Client: The target is a DUF5615 domain-containing protein from Sulfolobaceae: MIPIIFDLSLKGFYKWCKKRLEYLGFEPMVTPYRYDYQIMIYAELINGIVVTTDKDFLKFKRAVVLKNDKYEKMYVRMLKEIHRILEA

The starting nanobody is: QVQLQESGGGLVQAGGSLRLSCAASGHTSSINVMGWFRQAPGKEREFVGAINLRDGSTSYADSVKDRFTISRDNAKNTVYLEMNNLKPEDTAVYYCAAYTLSFWGPYEEILYEYWGQGTQVTVSS

The predicted pose of the binder on its target:
Amino acid sequence: MIPIIFDLSLKGFYKWCKKRLEYLGFEPMVTPYRYDYQIMIYAELINGIVVTTDKDFLKFKRAVVLKNDKYEKMYVRMLKEIHRILEA
Amino acid sequence: QVQLQESGGGLVQAGGSLRLSCAASGHTSSINVMGWFRQAPGKEREFVGAINLRDGSTSYADSVKDRFTISRDNAKNTVYLEMNNLKPEDTAVYYCAAYTLSFWGPYEEILYEYWGQGTQVTVSS
């Protein structure tokens, strides 16, 4: 199961999509860390994918950077990015 | 850039059988899942079943599980829905749908990117 690690700012979206992601075979969680480098180091250690709105994460291969939008649109966009990351 | 075309719908007596076909055309190499949904008059569209084109695994709604079978012909980019022991409550427009994501989430309608126009199945009592 692949961990999906949500930024703290996305806690509402995390709650909305948690069960949906679990049915797809992912392991959603909220990051225990505040700083970008800690989040990405943790993600690398557990082979996770980070989901955030912070554009500073665009430089990382296993990070999904979302814009705030309706949750359904954010969810489809997130899944397309996860798919791209996993097929790379 | 993917088109789906259903065929094989029609009128059948209760207890009878039909086989629906869904032919995919266009950029079909990207499709990972093909499935079937149905919508009866006055009801919401509901999941019927799907096939994972990578490994051939299938999933079915409980209401059809032991009566309907999904199969495929990868050479023709075609998926079939074999419906047996049909009941009046199976009367609906049947839609073929597909998605390109590699995840196995066949019940989630929101994942399905491409949809056919639908084919009517009518089961008379």

Consultant: All the structures and binding effects here are computed rather than measured.

Client: Numbering sequentially along each chain, what does E108Q in the binder's CDR3 loop do?

Consultant: Predicted binding is stronger, so this variant becomes the reference, the design that further mutations build on. Glu108 lies against the target's Tyr75 and hydrogen bonds to it. Gln108 keeps that bond and adds one to the backbone of the target's Arg20. An amide can donate hydrogen bonds where a charged carboxylate cannot, which may explain the gain.

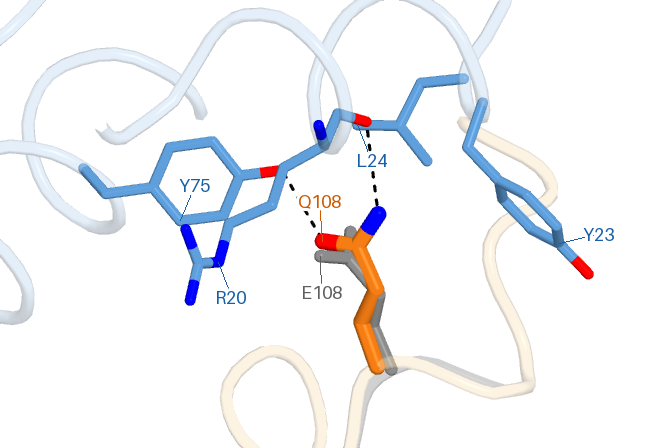
E108Q near target Arg20, Tyr23, Leu24 and Tyr75, with the old side chain gray, the new one orange and target residues blue. Here and below, any dashes link polar atoms that lie close in one sampled model; only those that persist from model to model count as bonds in the text.

Client: What about L111E, in the same loop?

Consultant: It makes predicted binding much weaker. Leu111 only grazes the target's Leu24, Tyr75 and Leu79, yet with glutamate there is no reliable bound arrangement. A charge is probably costly beside these largely nonpolar residues.

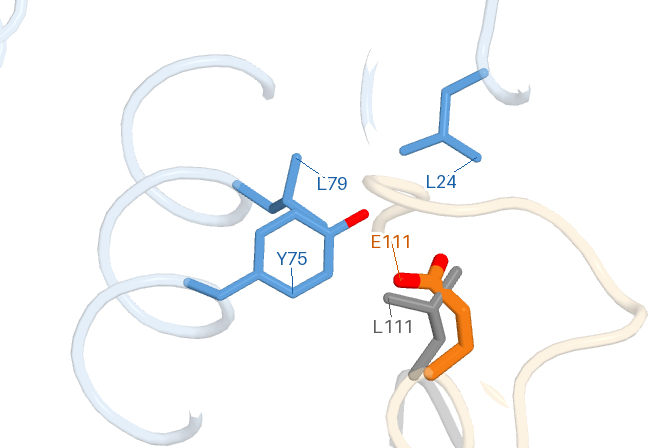
L111E laid onto the reference pose, with target Leu24, Tyr75 and Leu79.

Client: How does F103W fare?

Consultant: Predicted binding is far weaker. Phe103 nestles among the target's Leu24, Phe26, Leu79, Ile82 and His83. Tryptophan meets the same residues, and the binder's Glu113 even gains a salt bridge to the target's Lys80. The contacts don't explain the loss, though the larger ring may fit this hydrophobic patch poorly.

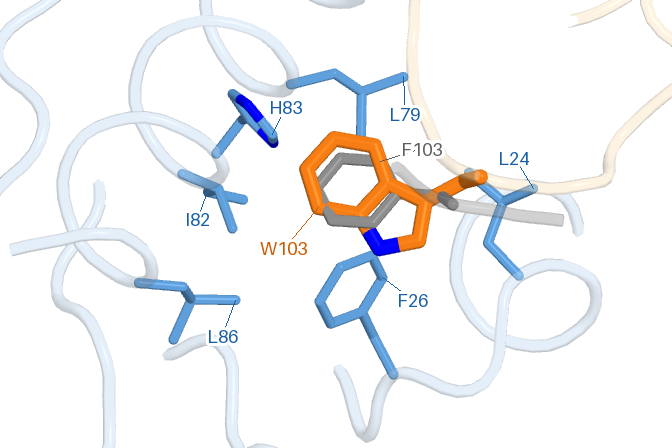
F103W among target Leu24, Phe26, Leu79, Ile82, His83 and Leu86.

Client: And G105W?

Consultant: This variant is also predicted to bind much more weakly. Gly105 sits at the edge of the target's Tyr23 and Leu24, and with tryptophan the binder cannot be placed with confidence. The loop may need glycine's small size or its backbone freedom.

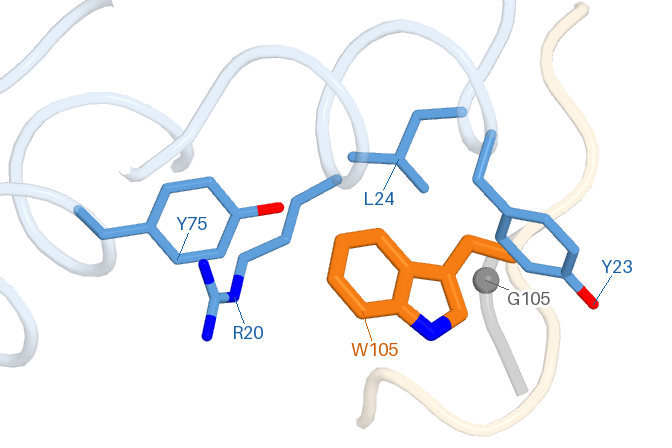
G105W beside target Arg20, Tyr23, Leu24 and Tyr75.

Client: What happens next door, with P106R?

Consultant: Predicted binding is weaker. Pro106 hardly meets the target's Tyr23, whereas arginine rests on it and hydrogen bonds to it, and the binder's Gln108 settles against the target's Arg20. The added contacts don't account for the result; perhaps proline's rigidity is worth more to the loop.

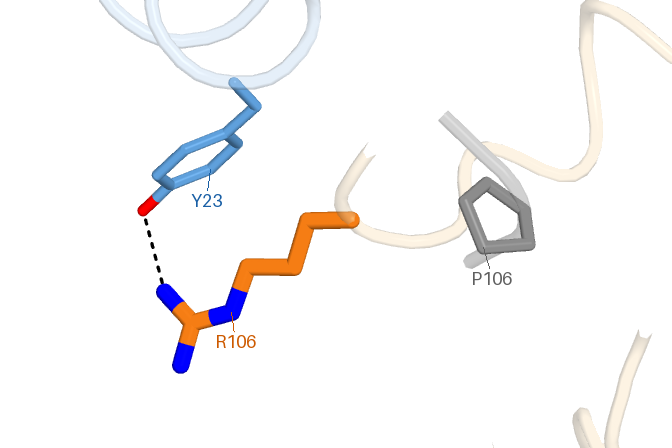
P106R beside target Tyr23, with the reference binder laid onto the new pose.

Client: What is the effect of I110A?

Consultant: Much weaker predicted binding. Ile110 covers Glu72, Tyr75 and Val76 on a target helix, while alanine retains only a faint touch on Val76. This site seems to need a nonpolar side chain long enough to reach the helix.

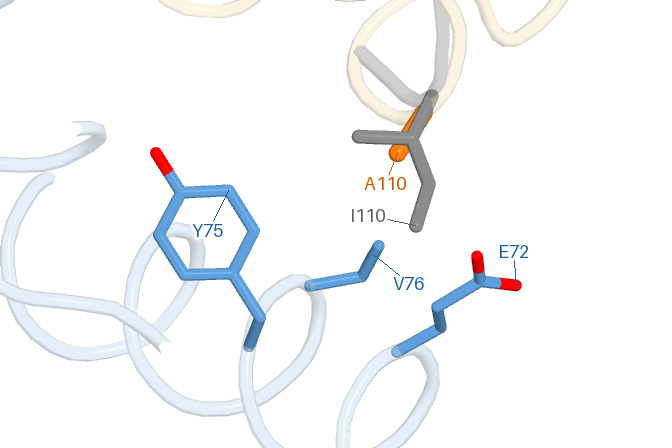
I110A opposite target Glu72, Tyr75 and Val76.

Client: How about G105R?

Consultant: Predicted binding comes out far weaker. Glycine's light contact with the target's Tyr23 and Leu24 gives way to an uncertain placement of the binder. Since aromatic and charged replacements fare alike, the likely problem is bulk or lost flexibility.

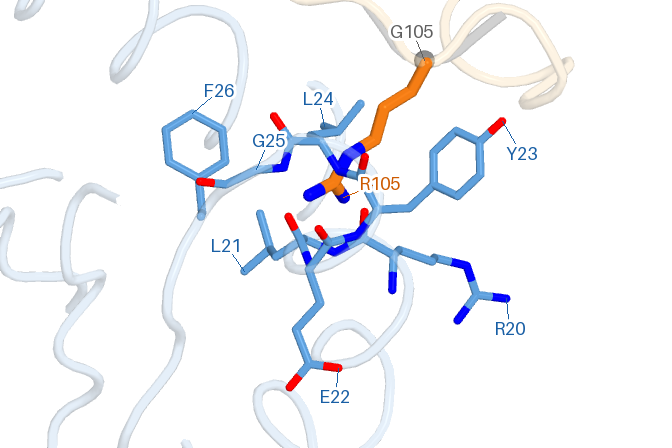
G105R laid onto the reference pose, with the target stretch from Arg20 to Phe26.

Client: What does Q108Y do?

Consultant: It leaves predicted binding much weaker. Gln108 hydrogen bonds to the target's Tyr75 and Arg20 backbone, and no dependable complex emerges with tyrosine. A large, rigid ring probably cannot reproduce the amide's geometry between those partners.

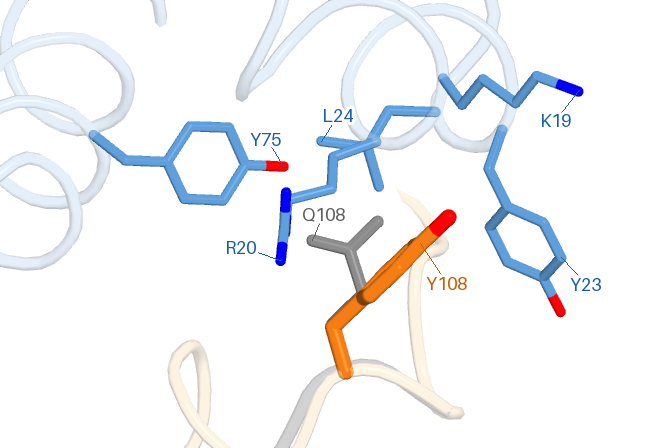
Q108Y laid onto the reference pose, with target Lys19, Arg20, Tyr23, Leu24 and Tyr75.

Client: And Y107H?

Consultant: Predicted binding is essentially unchanged, and the reference keeps tyrosine. Tyr107 leans on the target's Tyr23, while histidine finds no consistent partner. That suggests this ring contact contributes little.

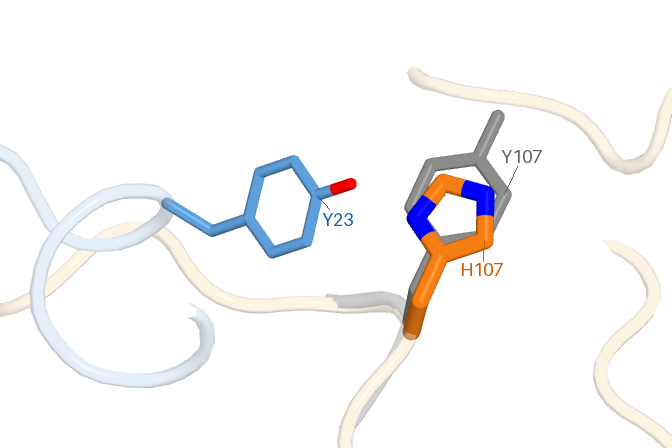
Y107H near target Tyr23.

Client: How does I110L compare?

Consultant: Predicted binding is stronger, and the mutation joins E108Q in the reference. Leu110 keeps isoleucine's contacts with the target's Glu72 and Val76 but gives up Tyr75, while the binder's Leu111 now rests against the target's Leu79. Leucine is the same size but branches farther from the backbone, which may let both binder residues sit more comfortably on the helix.

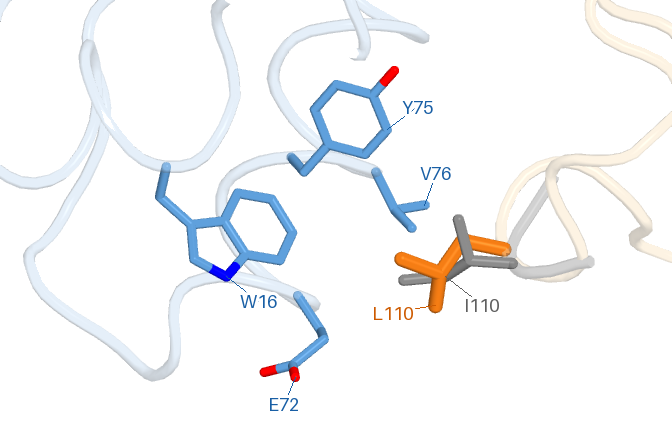
I110L with target Trp16, Glu72, Tyr75 and Val76.

Client: With Leu110 in place, what about the reversal, Q108E?

Consultant: That gives weaker predicted binding. Glutamate forms a salt bridge with the target's Arg20 and lies against Tyr75, but glutamine's hydrogen bonds to Tyr75 and the Arg20 backbone are gone. Elsewhere, binder Tyr107 gains a backbone hydrogen bond to target Tyr23, and binder Leu110 reaches target Tyr75. Glutamine comes out ahead in both backgrounds, plausibly because of its bond to the target backbone.

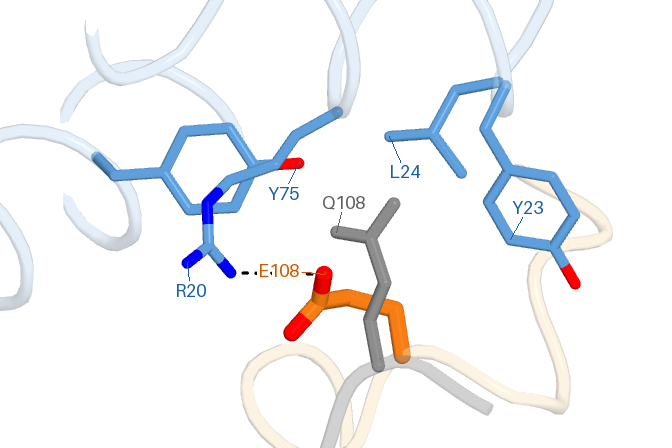
Q108E near target Arg20, Tyr23, Leu24 and Tyr75.

Client: What comes of L101S, earlier in CDR3?

Consultant: Binding is predicted to be far weaker. Leu101 spans the target's Leu79, Lys80 and His83, and the serine variant has no convincing docked position. A short polar group presumably cannot replace leucine's hydrophobic cover of that helix surface.

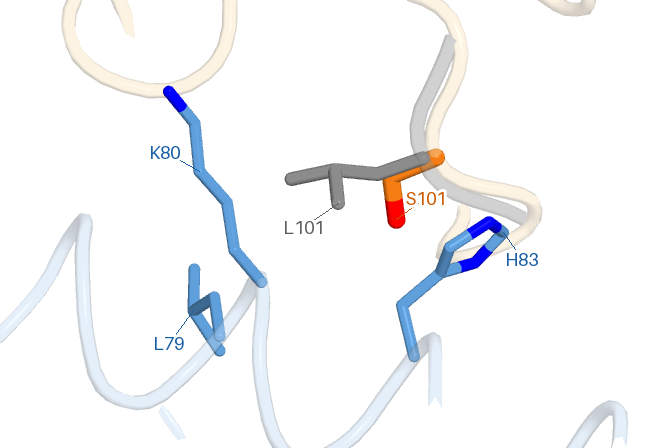
L101S laid onto the reference pose, with target Leu79, Lys80 and His83.

Client: And W104L?

Consultant: Predicted binding is weaker. Tryptophan and leucine both merely brush the target's Tyr23 and Leu24, so direct contacts offer no explanation. Trp104 might help support the shape of the loop.

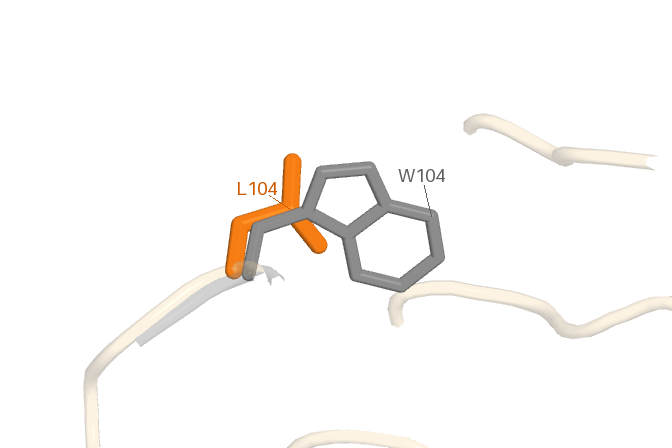
W104L, with no target residue close enough to be drawn.

Client: What does L110E do?

Consultant: Predicted binding becomes much weaker. Where leucine lies against the target's Glu72 and Val76, glutamate meets Tyr75 and Val76 and forms a salt bridge with Arg20. Along the binder loop, Ser102 loses its backbone hydrogen bond to target His83, Phe103 loses target Ile82, and Leu111 loses target Leu79. The new charge pair seems to come at the price of unseating other parts of the loop.

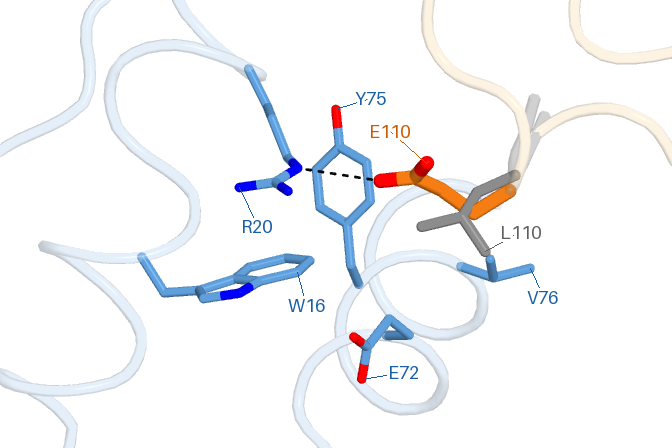
L110E with target Trp16, Arg20, Glu72, Tyr75 and Val76.

Client: How does F103M turn out?

Consultant: The prediction is weaker binding. Like phenylalanine, methionine reaches the target's Leu24, Phe26, Leu79, Ile82 and His83, although binder Tyr107 comes away from target Tyr23. Given that Y107H makes little difference, that loss is an unlikely cause. Phenylalanine's flat ring may simply fill this patch better than either a flexible chain or the larger tryptophan.

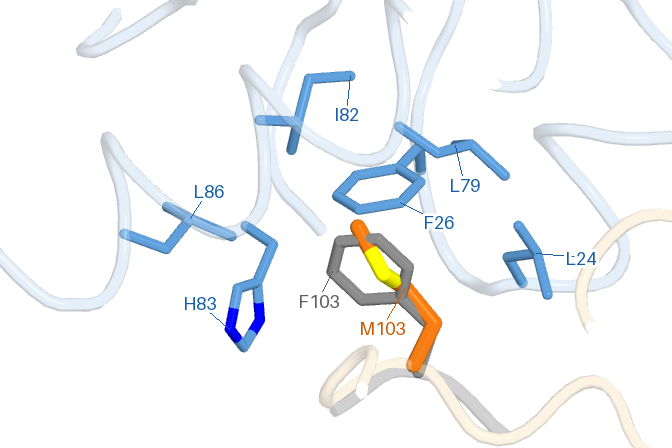
F103M among target Leu24, Phe26, Leu79, Ile82, His83 and Leu86.

Client: What about E113N?

Consultant: Predicted binding is far weaker. Glu113 makes only marginal contact with the target's Lys80, yet with asparagine the binder's position becomes unreliable. So slight a contact doesn't explain the size of the effect, although attraction between the opposite charges may matter.

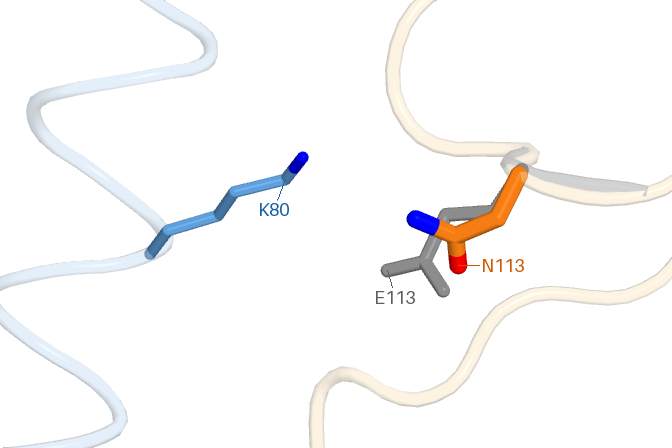
E113N laid onto the reference pose, with target Lys80.

Client: And S102M?

Consultant: Here predicted binding is stronger, and the reference takes on this mutation too. Serine's side-chain hydrogen bond to the target's His83 goes, but the backbone bond stays, and methionine stretches across the target's His83, Leu86 and Glu87. Covering more of the helix probably outweighs both the lost bond and the contact that binder Tyr107 gives up with target Tyr23.

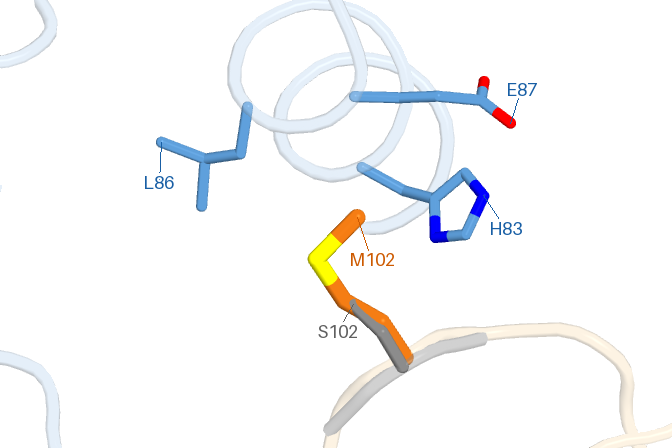
S102M alongside target His83, Leu86 and Glu87.

Client: What happens with L101F?

Consultant: It has weaker predicted binding than the reference. Phenylalanine touches the same target residues as leucine: Leu79, Lys80 and His83. The contacts don't distinguish them, but a broad ring may match this surface less closely.

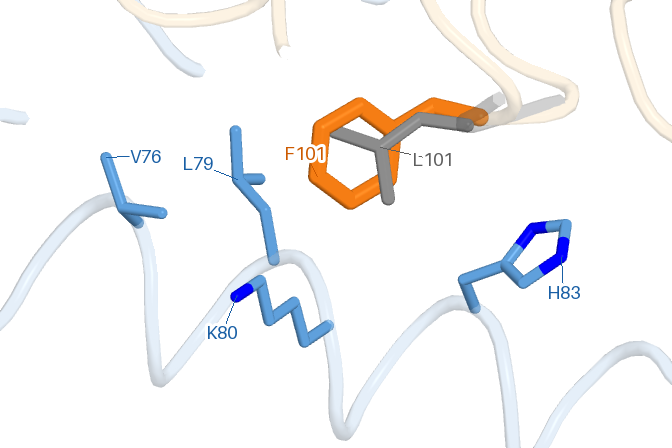
L101F with target Val76, Leu79, Lys80 and His83.

Client: And L101I?

Consultant: Predicted binding is weaker again. Isoleucine keeps the target's Leu79 and Lys80 but no longer reaches His83. Binder Phe103 gains target Leu86 and binder Glu113 presses against target Lys80, without making up the difference. Taken with serine and phenylalanine, this suggests that position 101 depends on leucine's shape as well as its hydrophobicity.

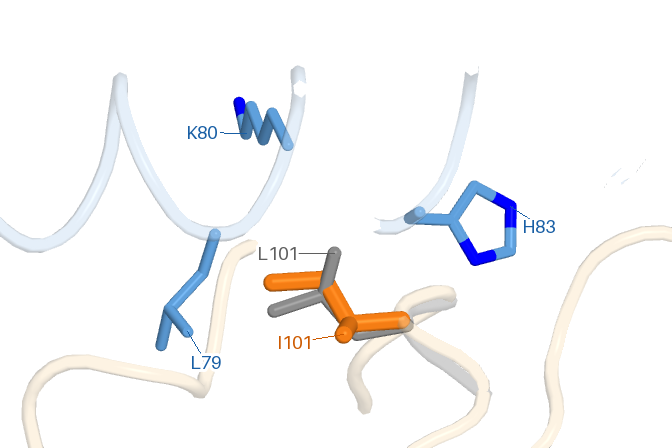
L101I with target Leu79, Lys80 and His83.

Client: Which design is best overall?

Consultant: The one carrying E108Q, I110L and S102M. Its predicted binding is much stronger than that of the starting nanobody, and its interface is modelled with confidence. Its sequence is: QVQLQESGGGLVQAGGSLRLSCAASGHTSSINVMGWFRQAPGKEREFVGAINLRDGSTSYADSVKDRFTISRDNAKNTVYLEMNNLKPEDTAVYYCAAYTLMFWGPYQELLYEYWGQGTQVTVSS

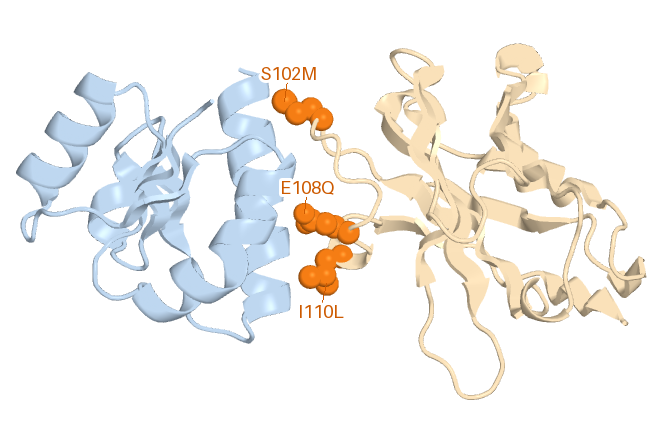
The whole final complex, with the target pale blue, the binder pale orange and the side chains that differ from the start as orange spheres.

Client: So what does this target want from a binder?

Consultant: The predictions favor a CDR3 that lays well-fitted nonpolar side chains across a mostly helical surface. The binder's Phe103 occupies the patch formed by target Leu24, Phe26, Leu79, Ile82 and His83. Beside it, Leu101 covers target Leu79, Lys80 and His83, and Met102 extends to target Leu86 and Glu87 while keeping a backbone hydrogen bond to His83. Farther along the binder loop, Leu110 meets target Glu72 and Val76, and Leu111 meets target Leu79. At binder position 108, the preference is for glutamine's neutral amide, bonded to the target's Tyr75 and Arg20 backbone.

The predictions also favor keeping the binder's Trp104, Gly105, Pro106 and Glu113, despite their sparse contacts, while position 107 tolerates histidine. They argue against negative charge at 110 or 111, small side chains at 101 or 110, and extra bulk at 101, 103, 105 or 108. A new salt bridge or hydrogen bond is not enough on its own, since several variants gain one and still have weaker predicted binding.